The target is a C_GCAxxG_C_C family protein from Candidatus Glassbacteria.

Target sequence: MPSKAVQAESAFRGGLNCAQAILSTYGPDYGLDRGQALCLAMGLGGGFGRQGEVCGAVSGACLVLGLKLGGTGDPAEKKTKEETYRLVEAFNARFRAAHGSLLCRDLLGLELCKPADLEKARQQGLFASLCPGLVRDAARLLEELIEG

Starting nanobody, numbered sequentially along its chain: QVQLVESGGGSVQAGGSLRLSCAASGRTSSIDYMAWFRQAPGKERENVAVIGVESGYPYYAESVKGRFTISRDNAKNTVYLQMNSLKPEDTAVYYCAAIVLGEGRPRRGGYRFYWGQGTQVTVSS

All structures and effects on binding are a model's predictions, presumably reasonable but not measured.

The first mutant, Glu54→Gln + Tyr57→Arg in the binder's CDR2, had far weaker predicted binding than the starting design. Glu54 had formed salt bridges with target Arg136 and Arg140, while Tyr57 had rested against target Ser10 and Arg13. The mutant could not be placed reliably, but losing an acid and adding a base plausibly suited this arginine-rich surface poorly. The starting sequence remained the working design.

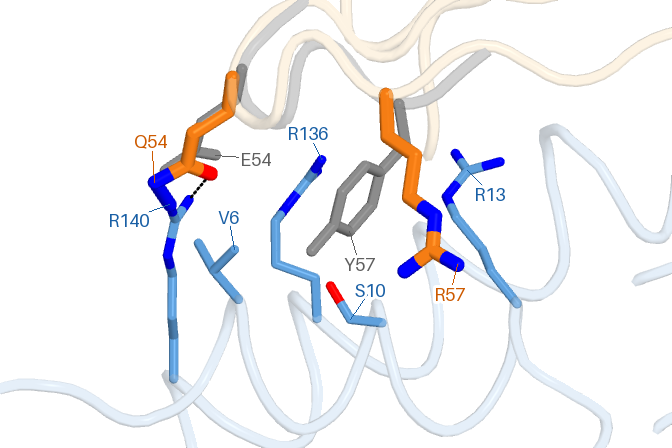
Glu54→Gln + Tyr57→Arg, with old side chains in gray, new ones in orange, and target residues including Arg13, Arg136 and Arg140 in blue. These views use one predicted model apiece and draw its polar contacts as dashes; the text follows the consensus of the predictions, so the two can differ.

Glu54→Ala + Tyr57→Gln was computed to be highly unfavorable. No dependable binding mode emerged, although this pair added no positive charge. Alanine cannot form salt bridges, so their loss was a possible common cause, as was removal of the tyrosine ring.

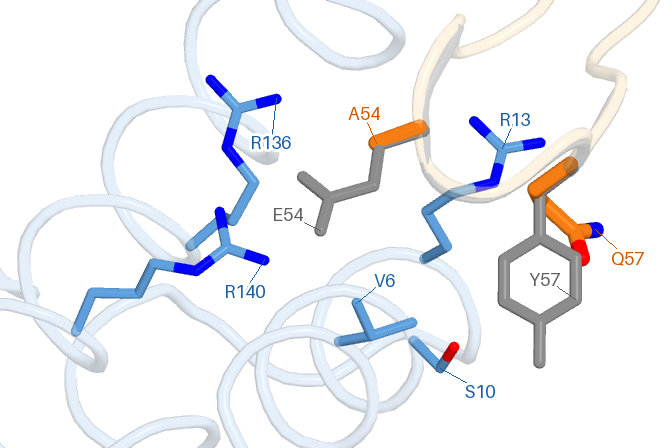
Glu54→Ala + Tyr57→Gln overlaid on the working design, near target Ser10, Arg13, Arg136 and Arg140.

The mutant Asp32→Met + Glu54→Asp was expected to be a much weaker binder. Its position on the target was uncertain. Methionine removed the CDR1 charge that had paired with target Arg136, and aspartate at 54, one carbon shorter than glutamate, may have fallen short of target Arg136 and Arg140.

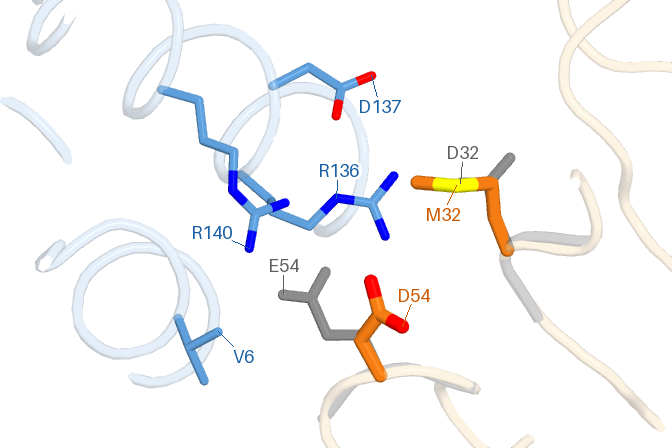
Asp32→Met + Glu54→Asp overlaid on the working design, near target Arg136, Asp137 and Arg140.

In CDR3, Pro106→Leu + Arg108→Asn left predicted binding essentially unchanged. Leucine lay against target Gly100 as proline had. Arg108 had only grazed target Asp106 and Gly109, and asparagine still brushed the latter. Neither original side chain appeared essential, and the pair was not adopted.

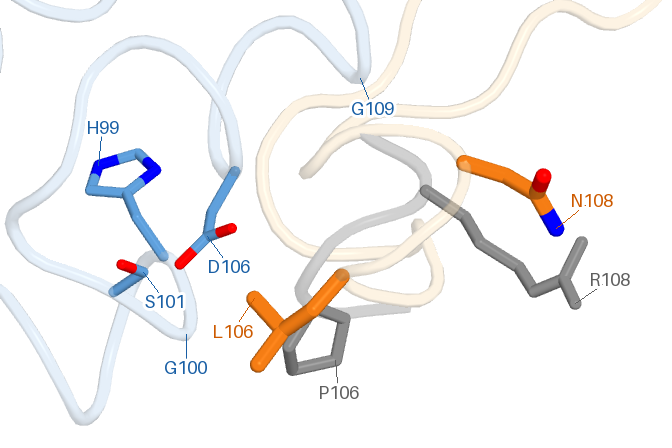
Pro106→Leu + Arg108→Asn beside target Gly100, Asp106 and Gly109.

Tyr59→Phe + Gly109→Tyr was expected to hurt binding greatly. Tyr59 had contacted target Ala128, and binder Gly109 had made a backbone-to-backbone hydrogen bond with target Asp106. Phenylalanine removes only a hydroxyl, whereas replacing glycine adds bulk and restricts the backbone. The latter seemed the likelier problem, though no reliable complex was available to show it.

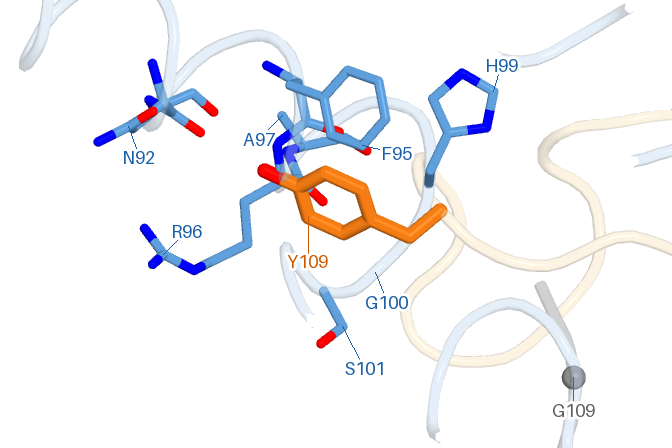
Gly109→Tyr overlaid on the working design, near target Arg96, His99 and Gly100.

With Asp32→Glu + Tyr59→Asn, predicted binding was much weaker, and the binder's placement was unresolved. Glutamate kept the charge facing target Arg136 but changed its reach, while asparagine removed the ring that had covered target Ala128. Either could have been responsible.

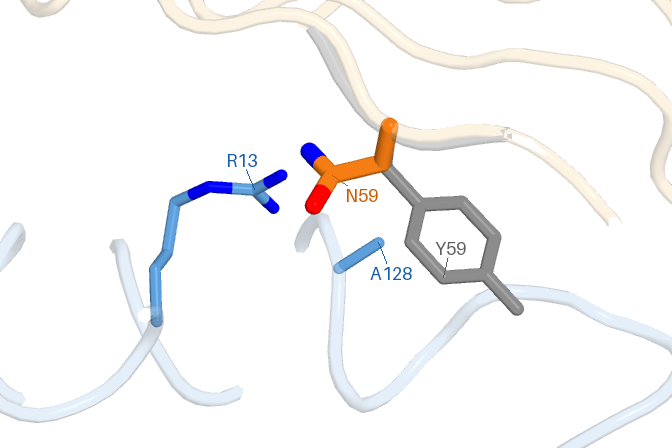
Tyr59→Asn overlaid on the working design, near target Arg13 and Ala128.

Arg108→Leu + Gly109→Tyr was computed to be strongly unfavorable and gave no trustworthy complex. Both mutants carrying Tyr109 had now fared badly, consistent with the loop needing a small, flexible residue there, although Leu108 could also have contributed.

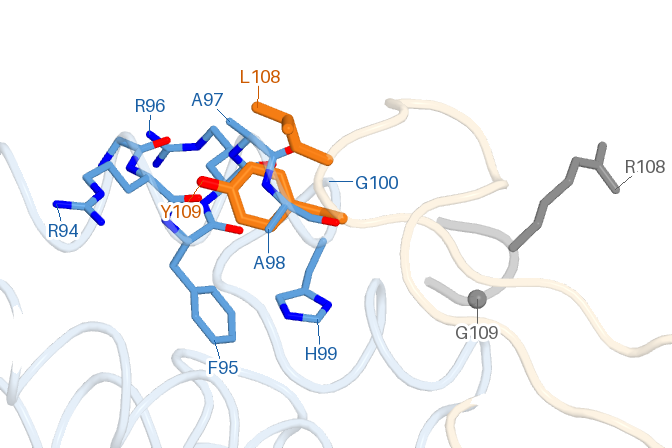
Arg108→Leu + Gly109→Tyr overlaid on the working design, near target Arg96, Ala97 and His99.

Tyr57→Leu + Ile99→Met made predicted binding far stronger. Leu57 kept the contact with target Ser10, and its backbone hydrogen-bonded to target Arg13. In CDR3, Ile99 had made no consistent contact, whereas Met99 reached target Ser129 and Leu130. Its longer, flexible side chain may have filled a gap, but the two substitutions were not tested separately. This mutant became the working design.

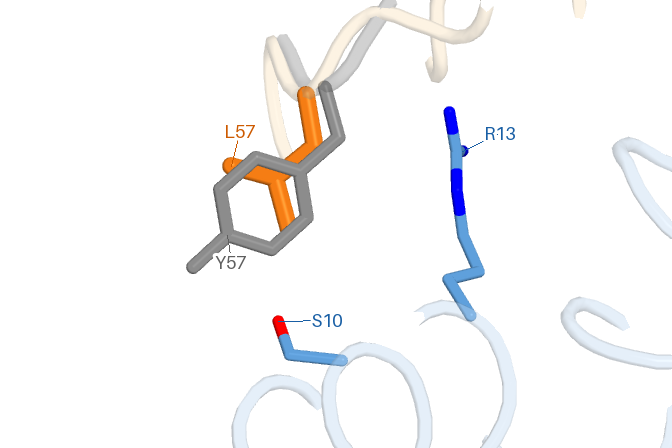
Tyr57→Leu beside target Ser10 and Arg13.

On that background, Tyr33→Ile + Leu57→Ala was expected to give a much weaker binder. Tyr33 in CDR1 had hydrogen-bonded to target Glu9 and the backbone of target Gly133, while lying across target Ser129 and Gly133. Isoleucine offers neither a hydroxyl nor a flat ring, and alanine has little bulk to set against target Ser10. These losses might explain why no convincing complex was found.

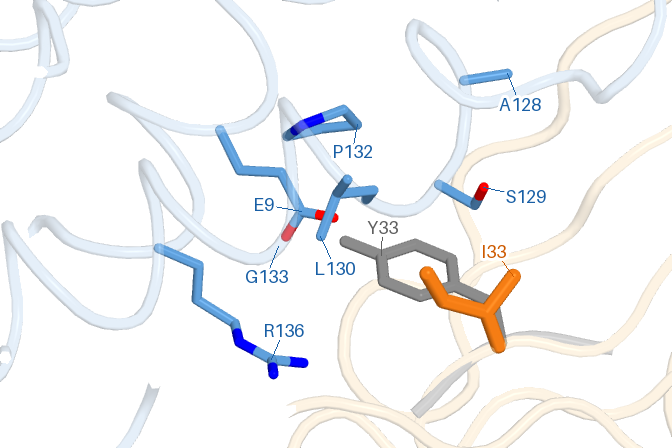
Tyr33→Ile overlaid on the working design, near target Glu9, Ser129 and Gly133.

Tyr33→Lys + Phe113→Trp was expected to hurt binding. Lys33 formed a salt bridge with target Glu9 and a hydrogen bond to the backbone of target Ser129, but it also brought positive charge close to target Arg136, which may have outweighed those gains. In CDR3, Trp113 contacted target Ser129, whereas phenylalanine had met target Leu126. The framework gained contacts with target Gln123 and Gln124, while Leu57 lost its bond to target Arg13 and Leu101 its contact with target Leu130.

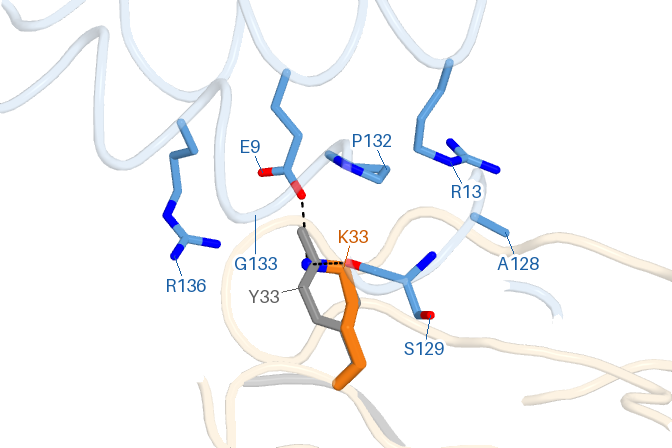
Tyr33→Lys among target Glu9, Ser129, Gly133 and Arg136.

For Gly102→Asn + Arg108→Leu, predicted binding was far weaker. Local contacts did not explain this, since both CDR3 positions only skimmed the target before and after. Elsewhere, Leu57 again lost its bond to target Arg13 and Leu101 parted from target Leu130, perhaps reflecting a change in loop shape.

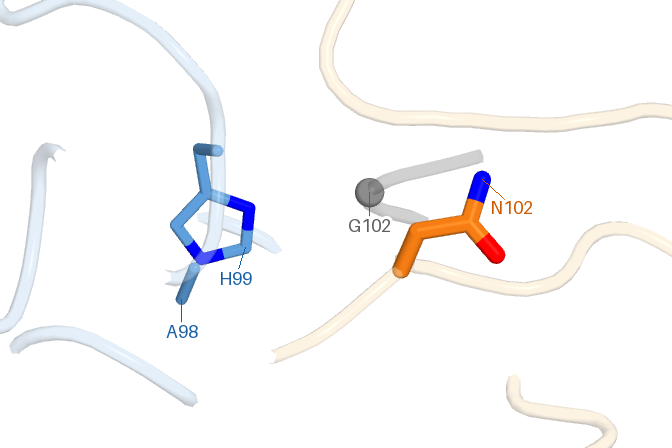
Gly102→Asn beside target Ala98 and His99.

Gly104→Leu + Tyr111→Lys, also in CDR3, was computed to be favorable and was carried into the working design. Neither new residue touched the target consistently. Tyr111 gave up its contacts with target Leu108, Leu126 and Leu130, and binder Gly109 and Gly110 lost their backbone hydrogen bonds to the target. Meanwhile, framework Glu46 and Asn47 settled against target Gln123 and Gln124, respectively, and Leu57 exchanged its hydrogen bond to target Arg13 for packing. The benefit may therefore have come indirectly, from a reseating of the binder.

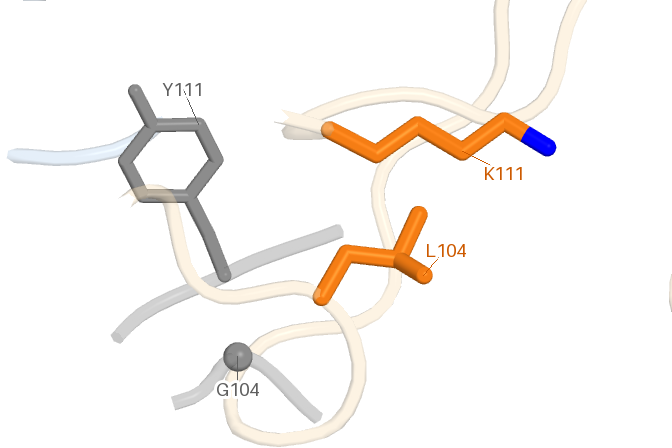
Gly104→Leu + Tyr111→Lys, with the previous binder superimposed on the new pose.

Glu54→Gln + Tyr59→Gln greatly weakened predicted binding, leaving the binding mode in doubt. Glu54 had touched target Val6 and bridged target Arg136 and Arg140, and glutamine kept its size but not its charge. This again suggested a need for glutamate, although the ring against target Ala128 was removed too.

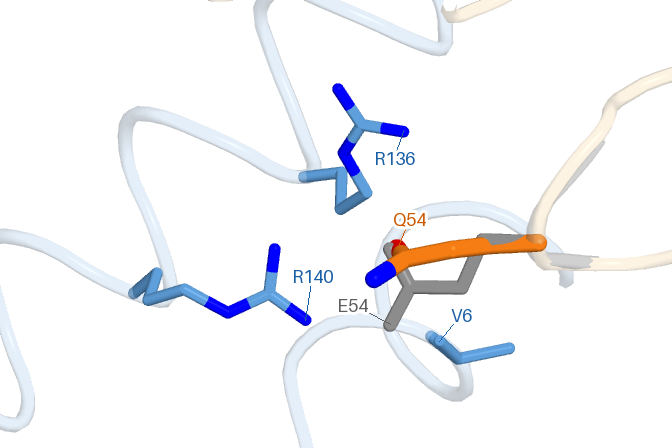
Glu54→Gln overlaid on the working design, near target Val6, Arg136 and Arg140.

Asp32→Ser + Leu57→Asn was computed to be very unfavorable. Ser32 lost the salt bridge with target Arg136 and found no lasting replacement. Asn57 hydrogen-bonded to target Ser10 and, through its backbone, to target Arg13. These bonds apparently could not make up for the lost charge pair, the lost hydrophobic side chain, or both.

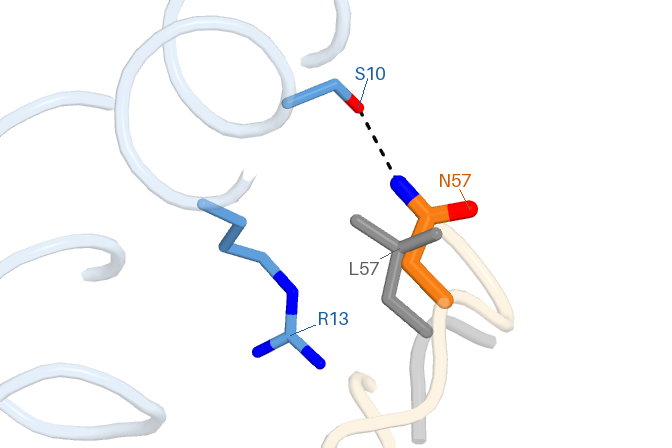
Leu57→Asn beside target Ser10 and Arg13.

The mutant Leu57→Phe + Met99→Leu was expected to be a weaker binder. Phe57 retained contact with target Arg13 but not Ser10, and Leu99 reached target Leu130 but not Ser129. Each side chain thus lost a partner, which a new contact between binder Phe113 and target Leu126 seemingly did not offset.

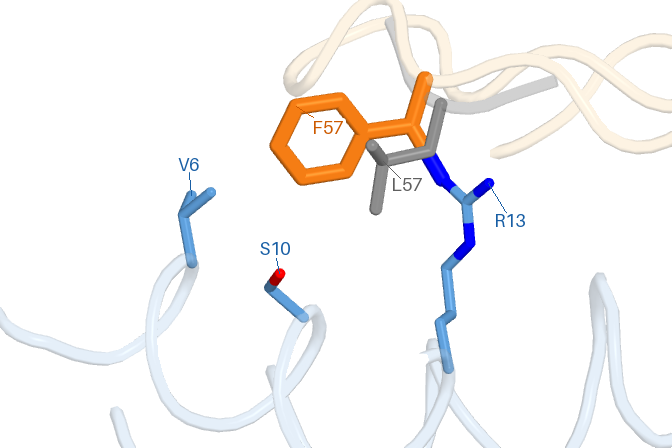
Leu57→Phe beside target Val6, Ser10 and Arg13.

The best design overall carried Tyr57→Leu + Ile99→Met + Gly104→Leu + Tyr111→Lys. Its interface was modelled with confidence, and its predicted binding was far stronger than at the start.

Final sequence: QVQLVESGGGSVQAGGSLRLSCAASGRTSSIDYMAWFRQAPGKERENVAVIGVESGLPYYAESVKGRFTISRDNAKNTVYLQMNSLKPEDTAVYYCAAMVLGELRPRRGGKRFYWGQGTQVTVSS

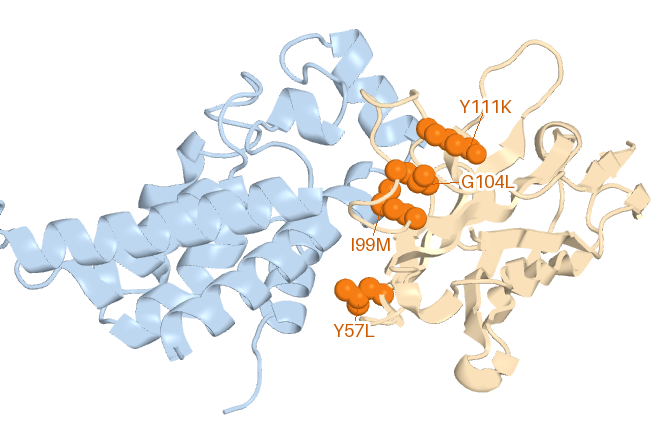
The final complex, with the target in pale blue, the binder in pale orange and the substituted side chains as orange spheres.

Taken together, the predictions favored a binder that met target Arg136 and Arg140 with acids of suitable length, Asp32 and Glu54, and that used Tyr33 to combine flat packing with hydrogen bonds to target Glu9 and Gly133. They also favored a medium-sized aliphatic Leu57 against target Ser10 and Arg13, aromatic Tyr59 over target Ala128, and hydrophobic Met99 and Leu101 around target Leu130. Framework Phe37, Glu46 and Asn47 covered target Gln123 to Gly125, and Glu44 paired with target Lys120. In CDR3, Leu104 and Lys111 were preferred as a pair without steady contacts of their own, while Arg112 engaged target Leu108 and Leu126.

Because substitutions always came in pairs, preferences at single positions remained inferences. Within that limit, the predictions argued against neutralizing or resizing the acids at 32 and 54, placing positive charge near the target's arginines, replacing Tyr33 or Tyr59, and enlarging binder Gly102 or Gly109.